A binder for the hemerythrin-like domain-containing protein from Reichenbachiella faces a mixed chemical problem: a largely helical site where aromatic and aliphatic side chains lie among charged ones. It has to cover the greasy patches without leaving the charges stranded. All structures and binding effects here are computed, and however reasonable they look, none has been measured.

The target sequence: MRSQQSIESLINENFVYAKVLDFFGVEFYESRHKTLTQVCQENNIKVETLVSVLENKASDQAIDFLALKKFPVRLLIEYLKHSHQVFIKESLPFLLKLSSKLETPVSTELQRDLKVILPMFVEDFIHHIYEEEDRFFAYVLELDNFVNQRKYSSNVLSRHESFSIQEFALHHSDSDDEMAGIRGITNSYDIDAVKEVQLRVLMQELKAFDDKLAQHARIENDILFPKALELEKASKALFQSKVAMN

The starting design, a 69-residue minibinder that meets the target with two helices: DRRDRIKEFLEIAISDLSFLKKLLKMFLEFIDNNDDDDDYYKFIIFQMKEVLPSIMEEIDIIEFLIYNN

In silico complex, binder last:
Amino acid sequence: MRSQQSIESLINENFVYAKVLDFFGVEFYESRHKTLTQVCQENNIKVETLVSVLENKASDQAIDFLALKKFPVRLLIEYLKHSHQVFIKESLPFLLKLSSKLETPVSTELQRDLKVILPMFVEDFIHHIYEEEDRFFAYVLELDNFVNQRKYSSNVLSRHESFSIQEFALHHSDSDDEMAGIRGITNSYDIDAVKEVQLRVLMQELKAFDDKLAQHARIENDILFPKALELEKASKALFQSKVAMN
Amino acid sequence: DRRDRIKEFLEIAISDLSFLKKLLKMFLEFIDNNDDDDDYYKFIIFQMKEVLPSIMEEIDIIEFLIYNN
């Protein structure tokens, strides 16, 4: 049945088809009236391969946040860094591509706003990710090495004096809802009145990204920051103990 | 453009492989320490089972992009 549906019909039932078709280099809007079979034949795509990719991208399992609290910060940081790479290399580029393709003859105010706002958001978000990794994650790993592996580093002393996890967390919390502006202008990604398939896909991809970012932020705020504060406290106490012995 | 798409998927695959390598190293450390935390190894195995199919997809897409001029 799916192989006989139009691309537009398939995308309206499951927006993930748009991303999968993009992986294969198919412009879904230009092919929207063709059947999946036609598109696959024209592009030498095996339908079973496309369906396999789709099924993998649709597979989700809930993360057990209680179990995450028990894990060492090295595992948490590697998981979060990989999530960052997925955002940077897959999610954000696709969102930008979708926004640039909003070239309908009659543009809505929403379409015009998204074309301006999304590139600005993406640039700011990527900058935020790298600052977090280079400053916060790096510091936490230095603390973990000092406290749990007894690997002394002069960088730990310098970081104690120049970096505060509590101040970083407060600054992070002040800008913690990076999607608030986009959520506002899209009316929480509402597609009920949206008929154009490109905008429908963009709105649903934005919602999926917002959901993934919320999960990512929850791990950072509820699990990683508390663990980092404990490590910082333990590190300062251990360092003062070593200084007091002399 | 097509060359750029191949590079994009190669970089994604390298990132996923790097993560998989780190997961394997952490799993090896878990075994070497004789830890019995079922949640820890279940999470690592779960992440490996998510990443491996993604790597295979990336390779399949790269193969498609190379052979479909």
């Amino acid at each position: 049945m799916r192989s006989q549906q139009s691309i537009e019909s398939l995308i309206n039932e499951n927006f993930v088809y748009a991303k999968v078709l993009d992986f294969f280099g198919v412009e879904f809007y230009e092919s929207r009236h063709k059947t999946l079979t036609q598109v696959c034949q024209e592009n030498n795509i095996k339908v079973e391969t496309l369906v396999s990719v789709l099924e993998n991208k649709a597979s989700d399992q809930a993360i057990d946040f209680l179990a995450l609290k028990k894990f060492p910060v090295r595992l948490l940081i590697e998981y979060l860094k990989h999530s960052h790479q997925v955002f940077i290399k897959e999610s954000l580029p696709f969102l930008l591509k979708l926004s640039s393709k909003l070239e309908t003859p009659v543009s809505t105010e929403l379409q015009r706003d998204l074309k301006v706002i999304l590139p600005m958001f993406v640039e700011d978000f990527i900058h935020h990710i790298y600052e977090e990794e280079d400053r916060f994650f790096a510091y936490v790993l230095e603390l973990d090495n000092f406290v749990n592996q007894r690997k002394y580093s002069s960088n730990v002393l310098s970081r104690h004096e120049s970096f505060s996890i509590q101040e970083f967390a407060l600054h992070h919390s002040d800008s913690d809802d990076e999607m608030a502006g986009i959520r506002g202008i899209t009316n929480s990604y509402d597609i009920d009145a949206v008929k154009e398939v490109q905008l429908r896909v963009l709105m649903q991809e934005l919602k999926a990204f917002d959901d993934k970012l919320a999960q990512h932020a929850r791990i950072e705020n509820d699990i990683l920051f508390p663990k980092a504060l404990e490590l910082e406290k333990a590190s300062k106490a251990l360092f003062q103990s070593k200084v007091a012995m002399n | 453009d097509r060359r750029d798409r191949i590079k994009e998927f190669l970089e994604i695959a390298i990132s996923d492989l790097s993560f998989l390598k780190k997961l394997l190293k952490m799993f090896l450390e878990f075994i070497d320490n004789n830890d019995d935390d079922d949640d820890y190894y279940k999470f690592i195995i779960f992440q490996m089972k998510e990443v491996l199919p993604s790597i295979m997809e990336e390779i399949d897409i790269i193969e498609f992009l190379i052979y479909n001029n």

Each step changes the binder and is compared with the baseline, the best design up to that point.

The first step pairs Asp16Tyr with Glu57Ser and is predicted to be harmless. On the first helix, Tyr16 packs against target His82, where the aspartate made a hydrogen bond, and binder Ser15 picks up a bond to that histidine, perhaps compensating. On the second helix, Ser57 rests on target Asn56, giving up the glutamate's hydrogen bond there and its contact with Val53. Neither swap is kept.

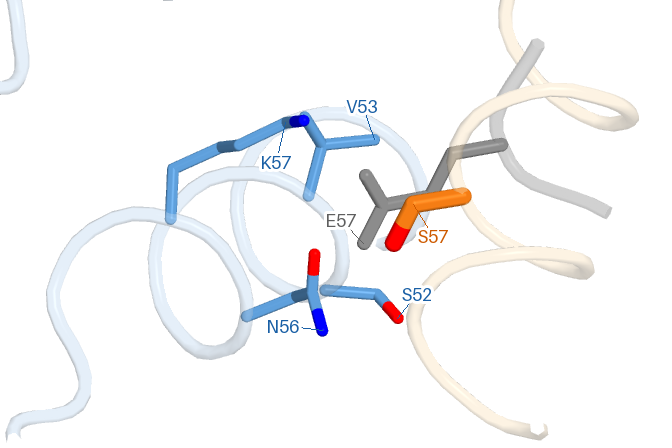
Glu57Ser near target Val53, Asn56 and Lys57, with the old side chain gray, the new one orange and target residues blue. Each close-up shows one of several predicted models, with close polar atoms joined by dashes; some don't hold up in repeat predictions, and the text doesn't count them.

Ile44Tyr with Val51His, both on the second helix, ranks far lower. Ile44 packed on target Leu75 and Val51 only grazed His82. The variant has no reliable pose; larger, more polar rings may crowd the interface, but the two swaps cannot be separated.

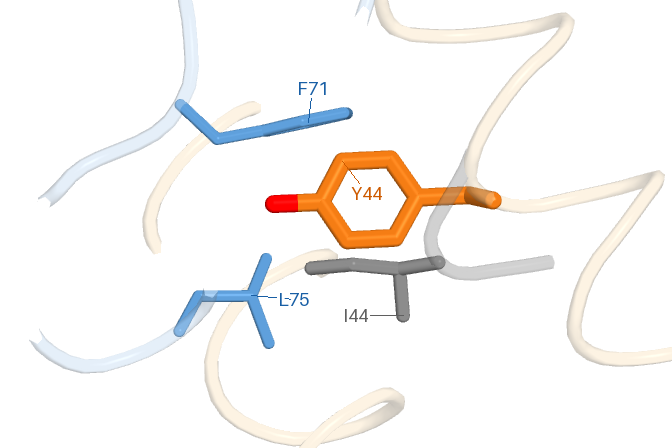
Ile44Tyr beside target Phe71 and Leu75.

Phe19Gln alone is expected to reduce affinity sharply. The phenyl ring lay against target Glu78, Tyr79 and His82, and with glutamine no convincing complex emerges. A flexible amide is probably a poor substitute for that broad, flat surface.

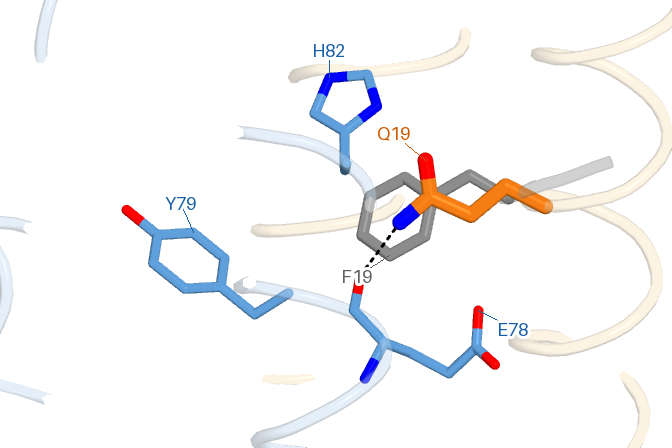
Phe19Gln with target Glu78, Tyr79 and His82.

Phe19Tyr together with Met26Phe gives a better predicted binder, which becomes the baseline. Tyr19 keeps the same three partners, and Phe26, two turns along, covers target Arg74, Leu75 and Glu78 as methionine did. Unchanged contacts do not explain the gain, though a hydroxyl could suit the polar surroundings and a rigid ring could pack more snugly.

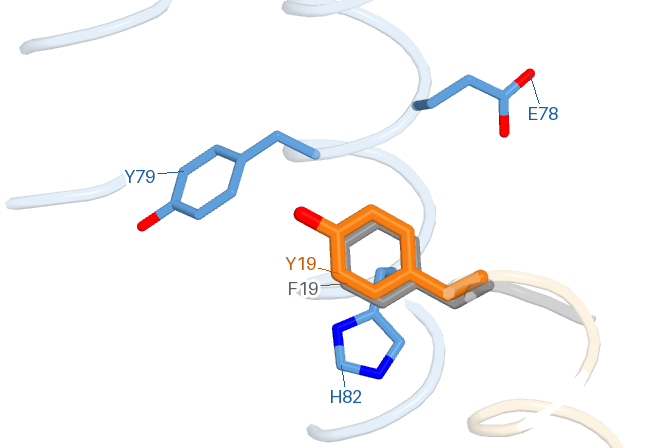
Phe19Tyr against target Glu78, Tyr79 and His82.

Asp16Tyr, now on its own, is predicted to be very harmful. It removes the aspartate that bonds to target His82, and no dependable pose remains. The first step tolerated this swap, so its cost seems to depend on context: that variant had Phe19, Met26 and Ser57.

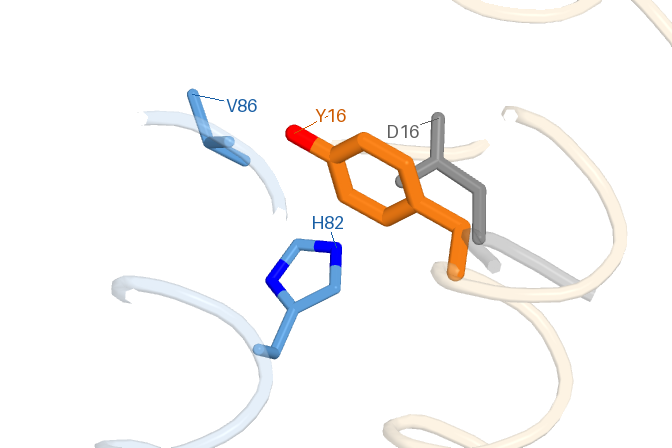
Asp16Tyr, laid onto the earlier design's pose, near target His82 and Val86.

Combining Asp16Tyr with Ile61Val also ranks far lower. Valine shortens a side chain that packed on target Phe23, and the placement is again uncertain. Tyr16 alone does as much, so this says little about valine.

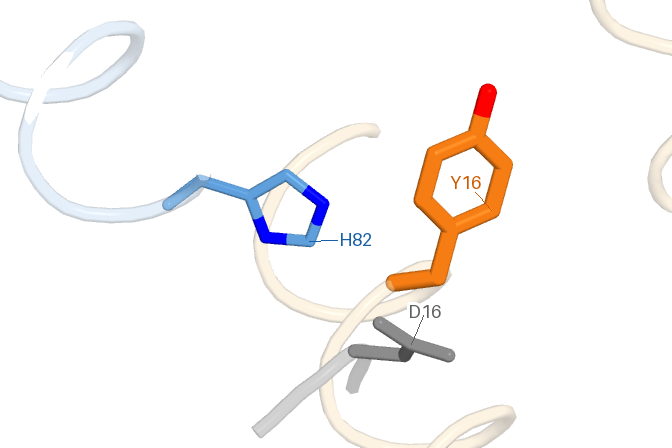
Asp16Tyr next to target His82.

Phe43Ile with Gln47Met leaves the ranking about level and is not adopted. Phe43 spanned target Leu68, Phe71, Leu75 and Tyr79, whereas isoleucine reaches only Ala67 and Phe71. Met47, one turn away, keeps the glutamine's contact with Tyr79 and adds Phe71, so the pair may simply share out the hydrophobic packing differently.

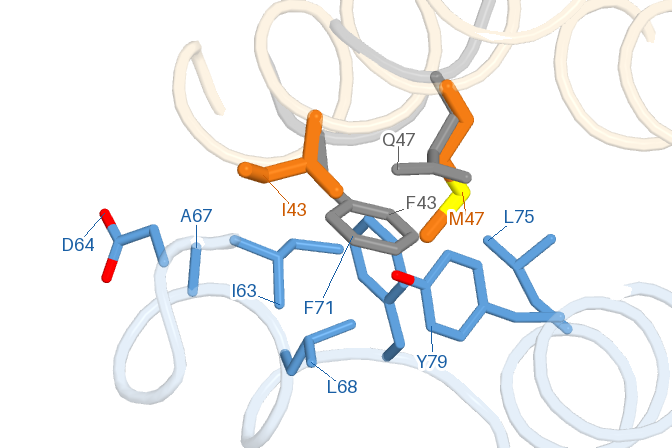
Phe43Ile and Gln47Met among target Ala67, Leu68, Phe71, Leu75 and Tyr79.

Tyr19Ile plus Glu57Arg makes a much poorer predicted binder, with no trustworthy pose. Isoleucine removes the ring from target Glu78, Tyr79 and His82. Arginine puts a positive charge where the baseline's glutamate formed a salt bridge with target Lys57. Either could be responsible.

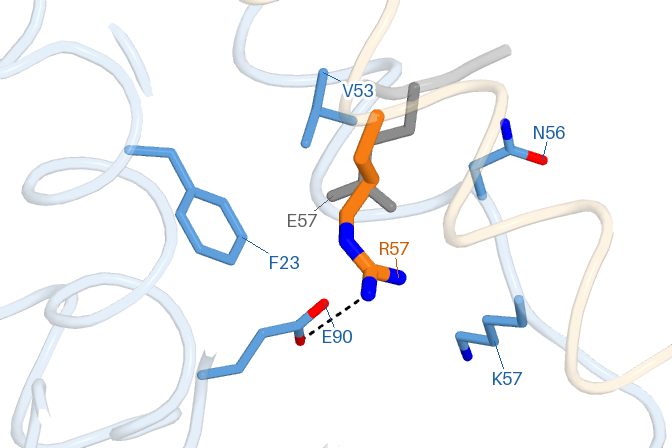
Glu57Arg near target Val53, Asn56 and Lys57.

Phe46Asn is expected to enhance affinity and is carried forward. The second-helix phenylalanine packed on target Gln61 and Ile63; asparagine makes no lasting contact, while binder Asp39 gains one with target Phe71. Shedding a bulky ring beside that stretch may let the helix settle better, though the contacts alone do not establish this.

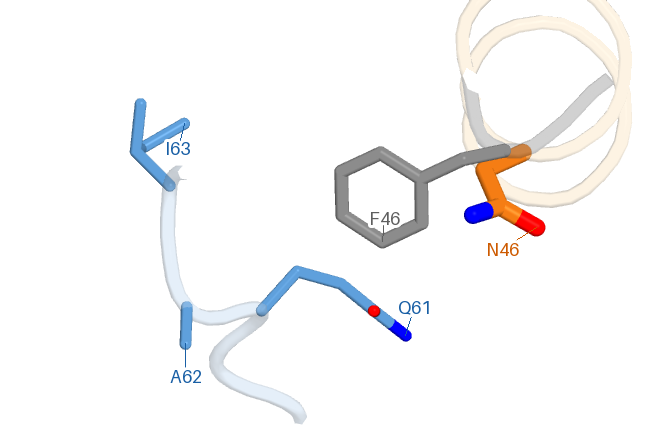
Phe46Asn facing target Gln61, Ala62 and Ile63.

Lys22Glu with Phe26Ile is predicted to be neutral, so the baseline stands. Position 22 loses its salt bridge to target Glu78 but escapes the like charge of Lys81, and now packs along Arg74, Leu75 and Glu78. Ile26 keeps target Leu75 and trades Arg74 and Glu78 for Pro72. With opposite charges so close together on the target, gains and losses may cancel.

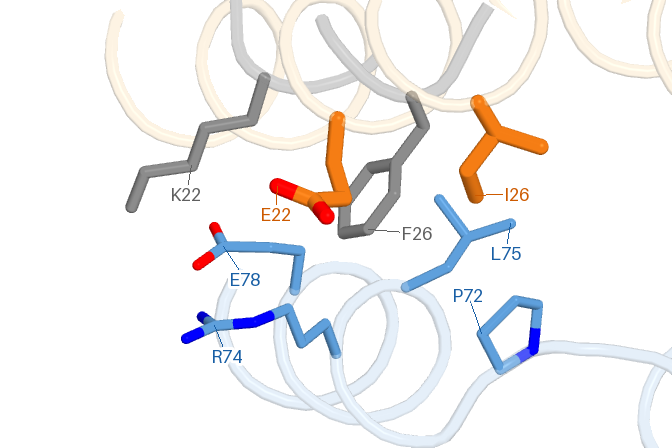
Lys22Glu and Phe26Ile with target Pro72, Arg74, Leu75 and Glu78.

Arg5Phe and Glu11Tyr, early in the first helix, together rank far lower. Arg5 hydrogen-bonded to the backbone of target Asp22 and Phe23, which a phenyl ring cannot do, and Glu11 only brushed target Lys89. Aromatic bulk may be unwelcome at either spot, but without a credible pose the cause stays open.

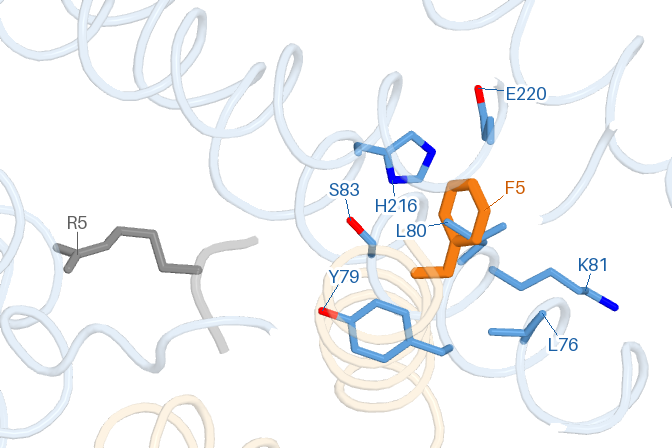
Arg5Phe, laid onto the earlier design's pose, with target residues including Tyr79, Leu80 and Lys81.

Phe26Trp with Tyr40Phe is predicted to be harmful. The indole reaches target Pro72 but leaves Glu78, while Phe40 holds target Phe71 and Leu75 and loses Pro72. Binder Tyr19 also slips off target Glu78, and binder Glu29 loses its salt bridge to Arg74, suggesting that the larger ring may displace its neighbors.

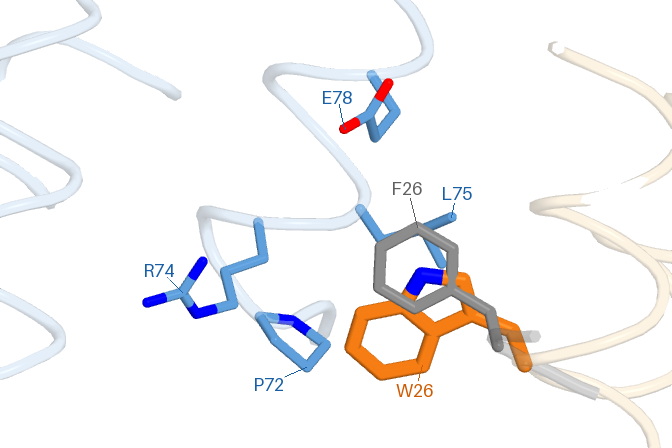
Phe26Trp over target Pro72, Arg74, Leu75 and Glu78.

Ile44Ala with Phe64Ser is expected to reduce affinity greatly. Ile44 was by now only skimming target Leu75, and alanine loses even that. Phe64, near the end of the second helix, lay against target Phe24, Asn43 and Ile45, of which serine keeps only Phe24. Losing that ring is the likelier cause, although neither swap is tested alone.

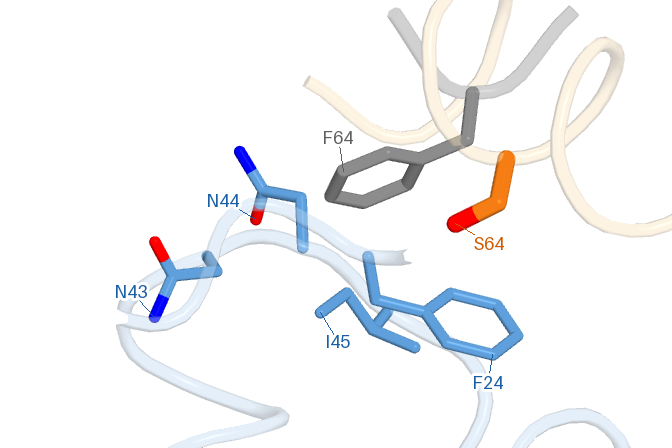
Phe64Ser beside target Phe24, Asn43, Asn44 and Ile45.

Ser15Val with Asp39Pro yields a poorer predicted binder. Valine packs on target Gln85, which serine hardly reached. Proline, at the start of the second helix, gives up the aspartate's salt bridge to target Lys70 and most of its packing on Ala67 and Phe71, plausibly the larger effect.

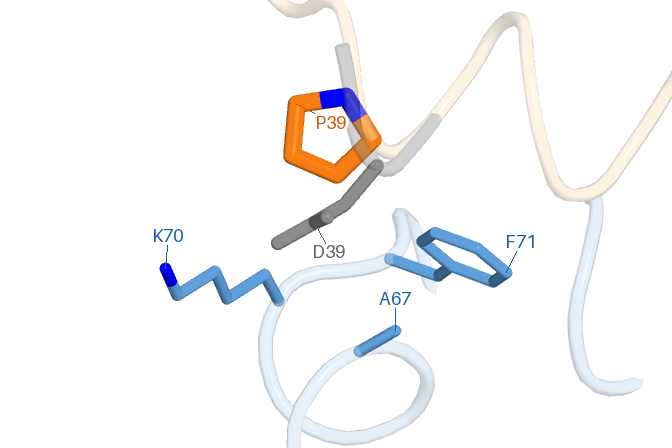
Asp39Pro near target Ala67, Lys70 and Phe71.

Arg5Asn with Tyr19His ranks lower. Asparagine loses the arginine's hydrogen bonds to the target backbone. His19 bonds to target Glu78 and still packs on it and His82, but no longer touches Tyr79, so a smaller, more polar ring may cover this patch too thinly.

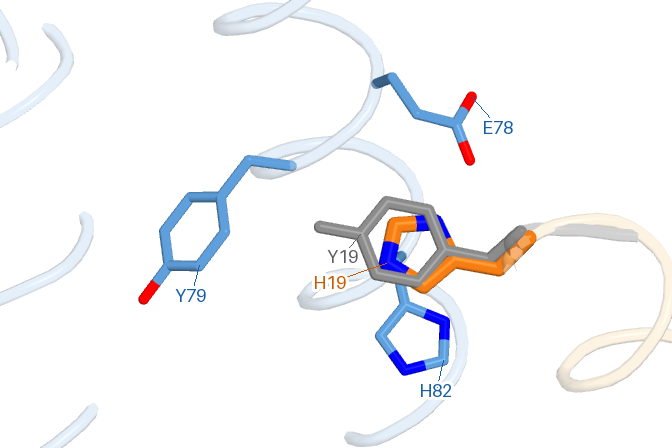
Tyr19His with target Glu78, Tyr79 and His82.

Glu11Ser with Glu57Ser is predicted to be helpful and becomes the baseline. Ser11 hydrogen-bonds to target Lys89 through both backbone and side chain, where glutamate made only glancing contact. Ser57 stays on target Val53 but forfeits the salt bridge to Lys57, and binder Asp60 gains contact with target Thr49. Shorter side chains may allow a closer approach, though the credit belongs to the pair.

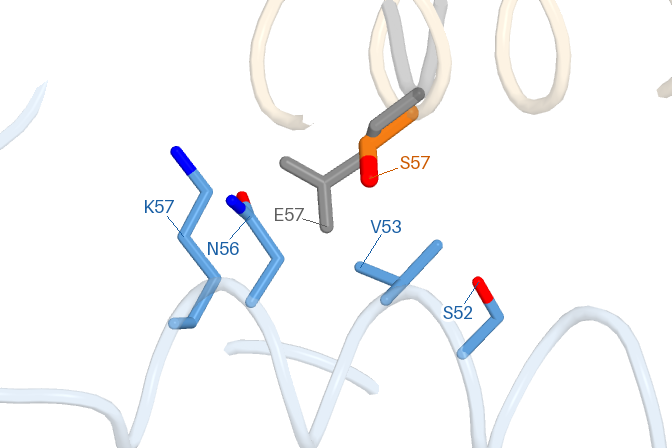
Glu57Ser among target Ser52, Val53, Asn56 and Lys57.

Arg5Asn with Asn46Ser is predicted to be harmless, and the baseline is unchanged. Position 5 loses its hydrogen bond and salt bridge to target Asp22, but also an unfavorable approach to Lys97. Ser46, like asparagine, scarcely meets target Gln61. This hints that His19 caused the earlier drop with Arg5Asn, although the backgrounds differ.

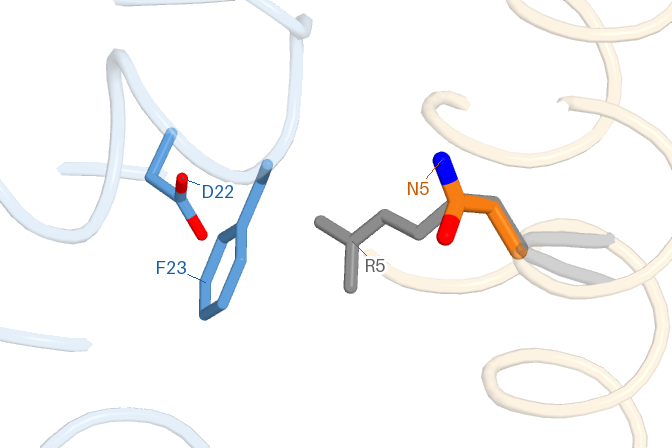
Arg5Asn beside target Asp22 and Phe23.

The best design overall carries Glu11Ser, Phe19Tyr, Met26Phe, Phe46Asn and Glu57Ser. It ranks far higher than the start, and its interface is confidently predicted.

Its sequence: DRRDRIKEFLSIAISDLSYLKKLLKFFLEFIDNNDDDDDYYKFIINQMKEVLPSIMSEIDIIEFLIYNN

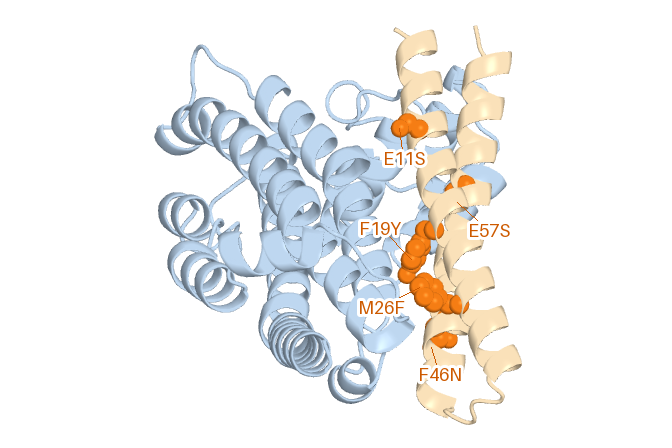
The final complex, with the target pale blue, the binder pale orange and side chains that differ from the start as orange spheres.

For this target, the predictions favor a six-membered aromatic ring at binder position 19, against target Glu78, Tyr79 and His82. They favor a medium-sized hydrophobe such as phenylalanine at 26, over target Leu75, with Tyr40 and nonpolar bulk at 43 covering the Phe71 and Leu75 patch. Binder Phe9, Ile61 and Phe64 cover a second patch, made of target Phe23, Phe24 and Ile45.

Around these, the favored side chains are short and polar: Asp16 for target His82, Asp39 for Lys70, serines at 11 and 57, and asparagine or serine in place of a ring at 46. Arg5 appears dispensable. Tyrosine at 16 is risky, and glutamine at 19 is the clearest thing to avoid. On evidence from paired swaps only, the predictions also discourage isoleucine or histidine at 19, tryptophan at 26, proline at 39, arginine at 57, serine at 64, and new rings at 5, 11, 44 and 51.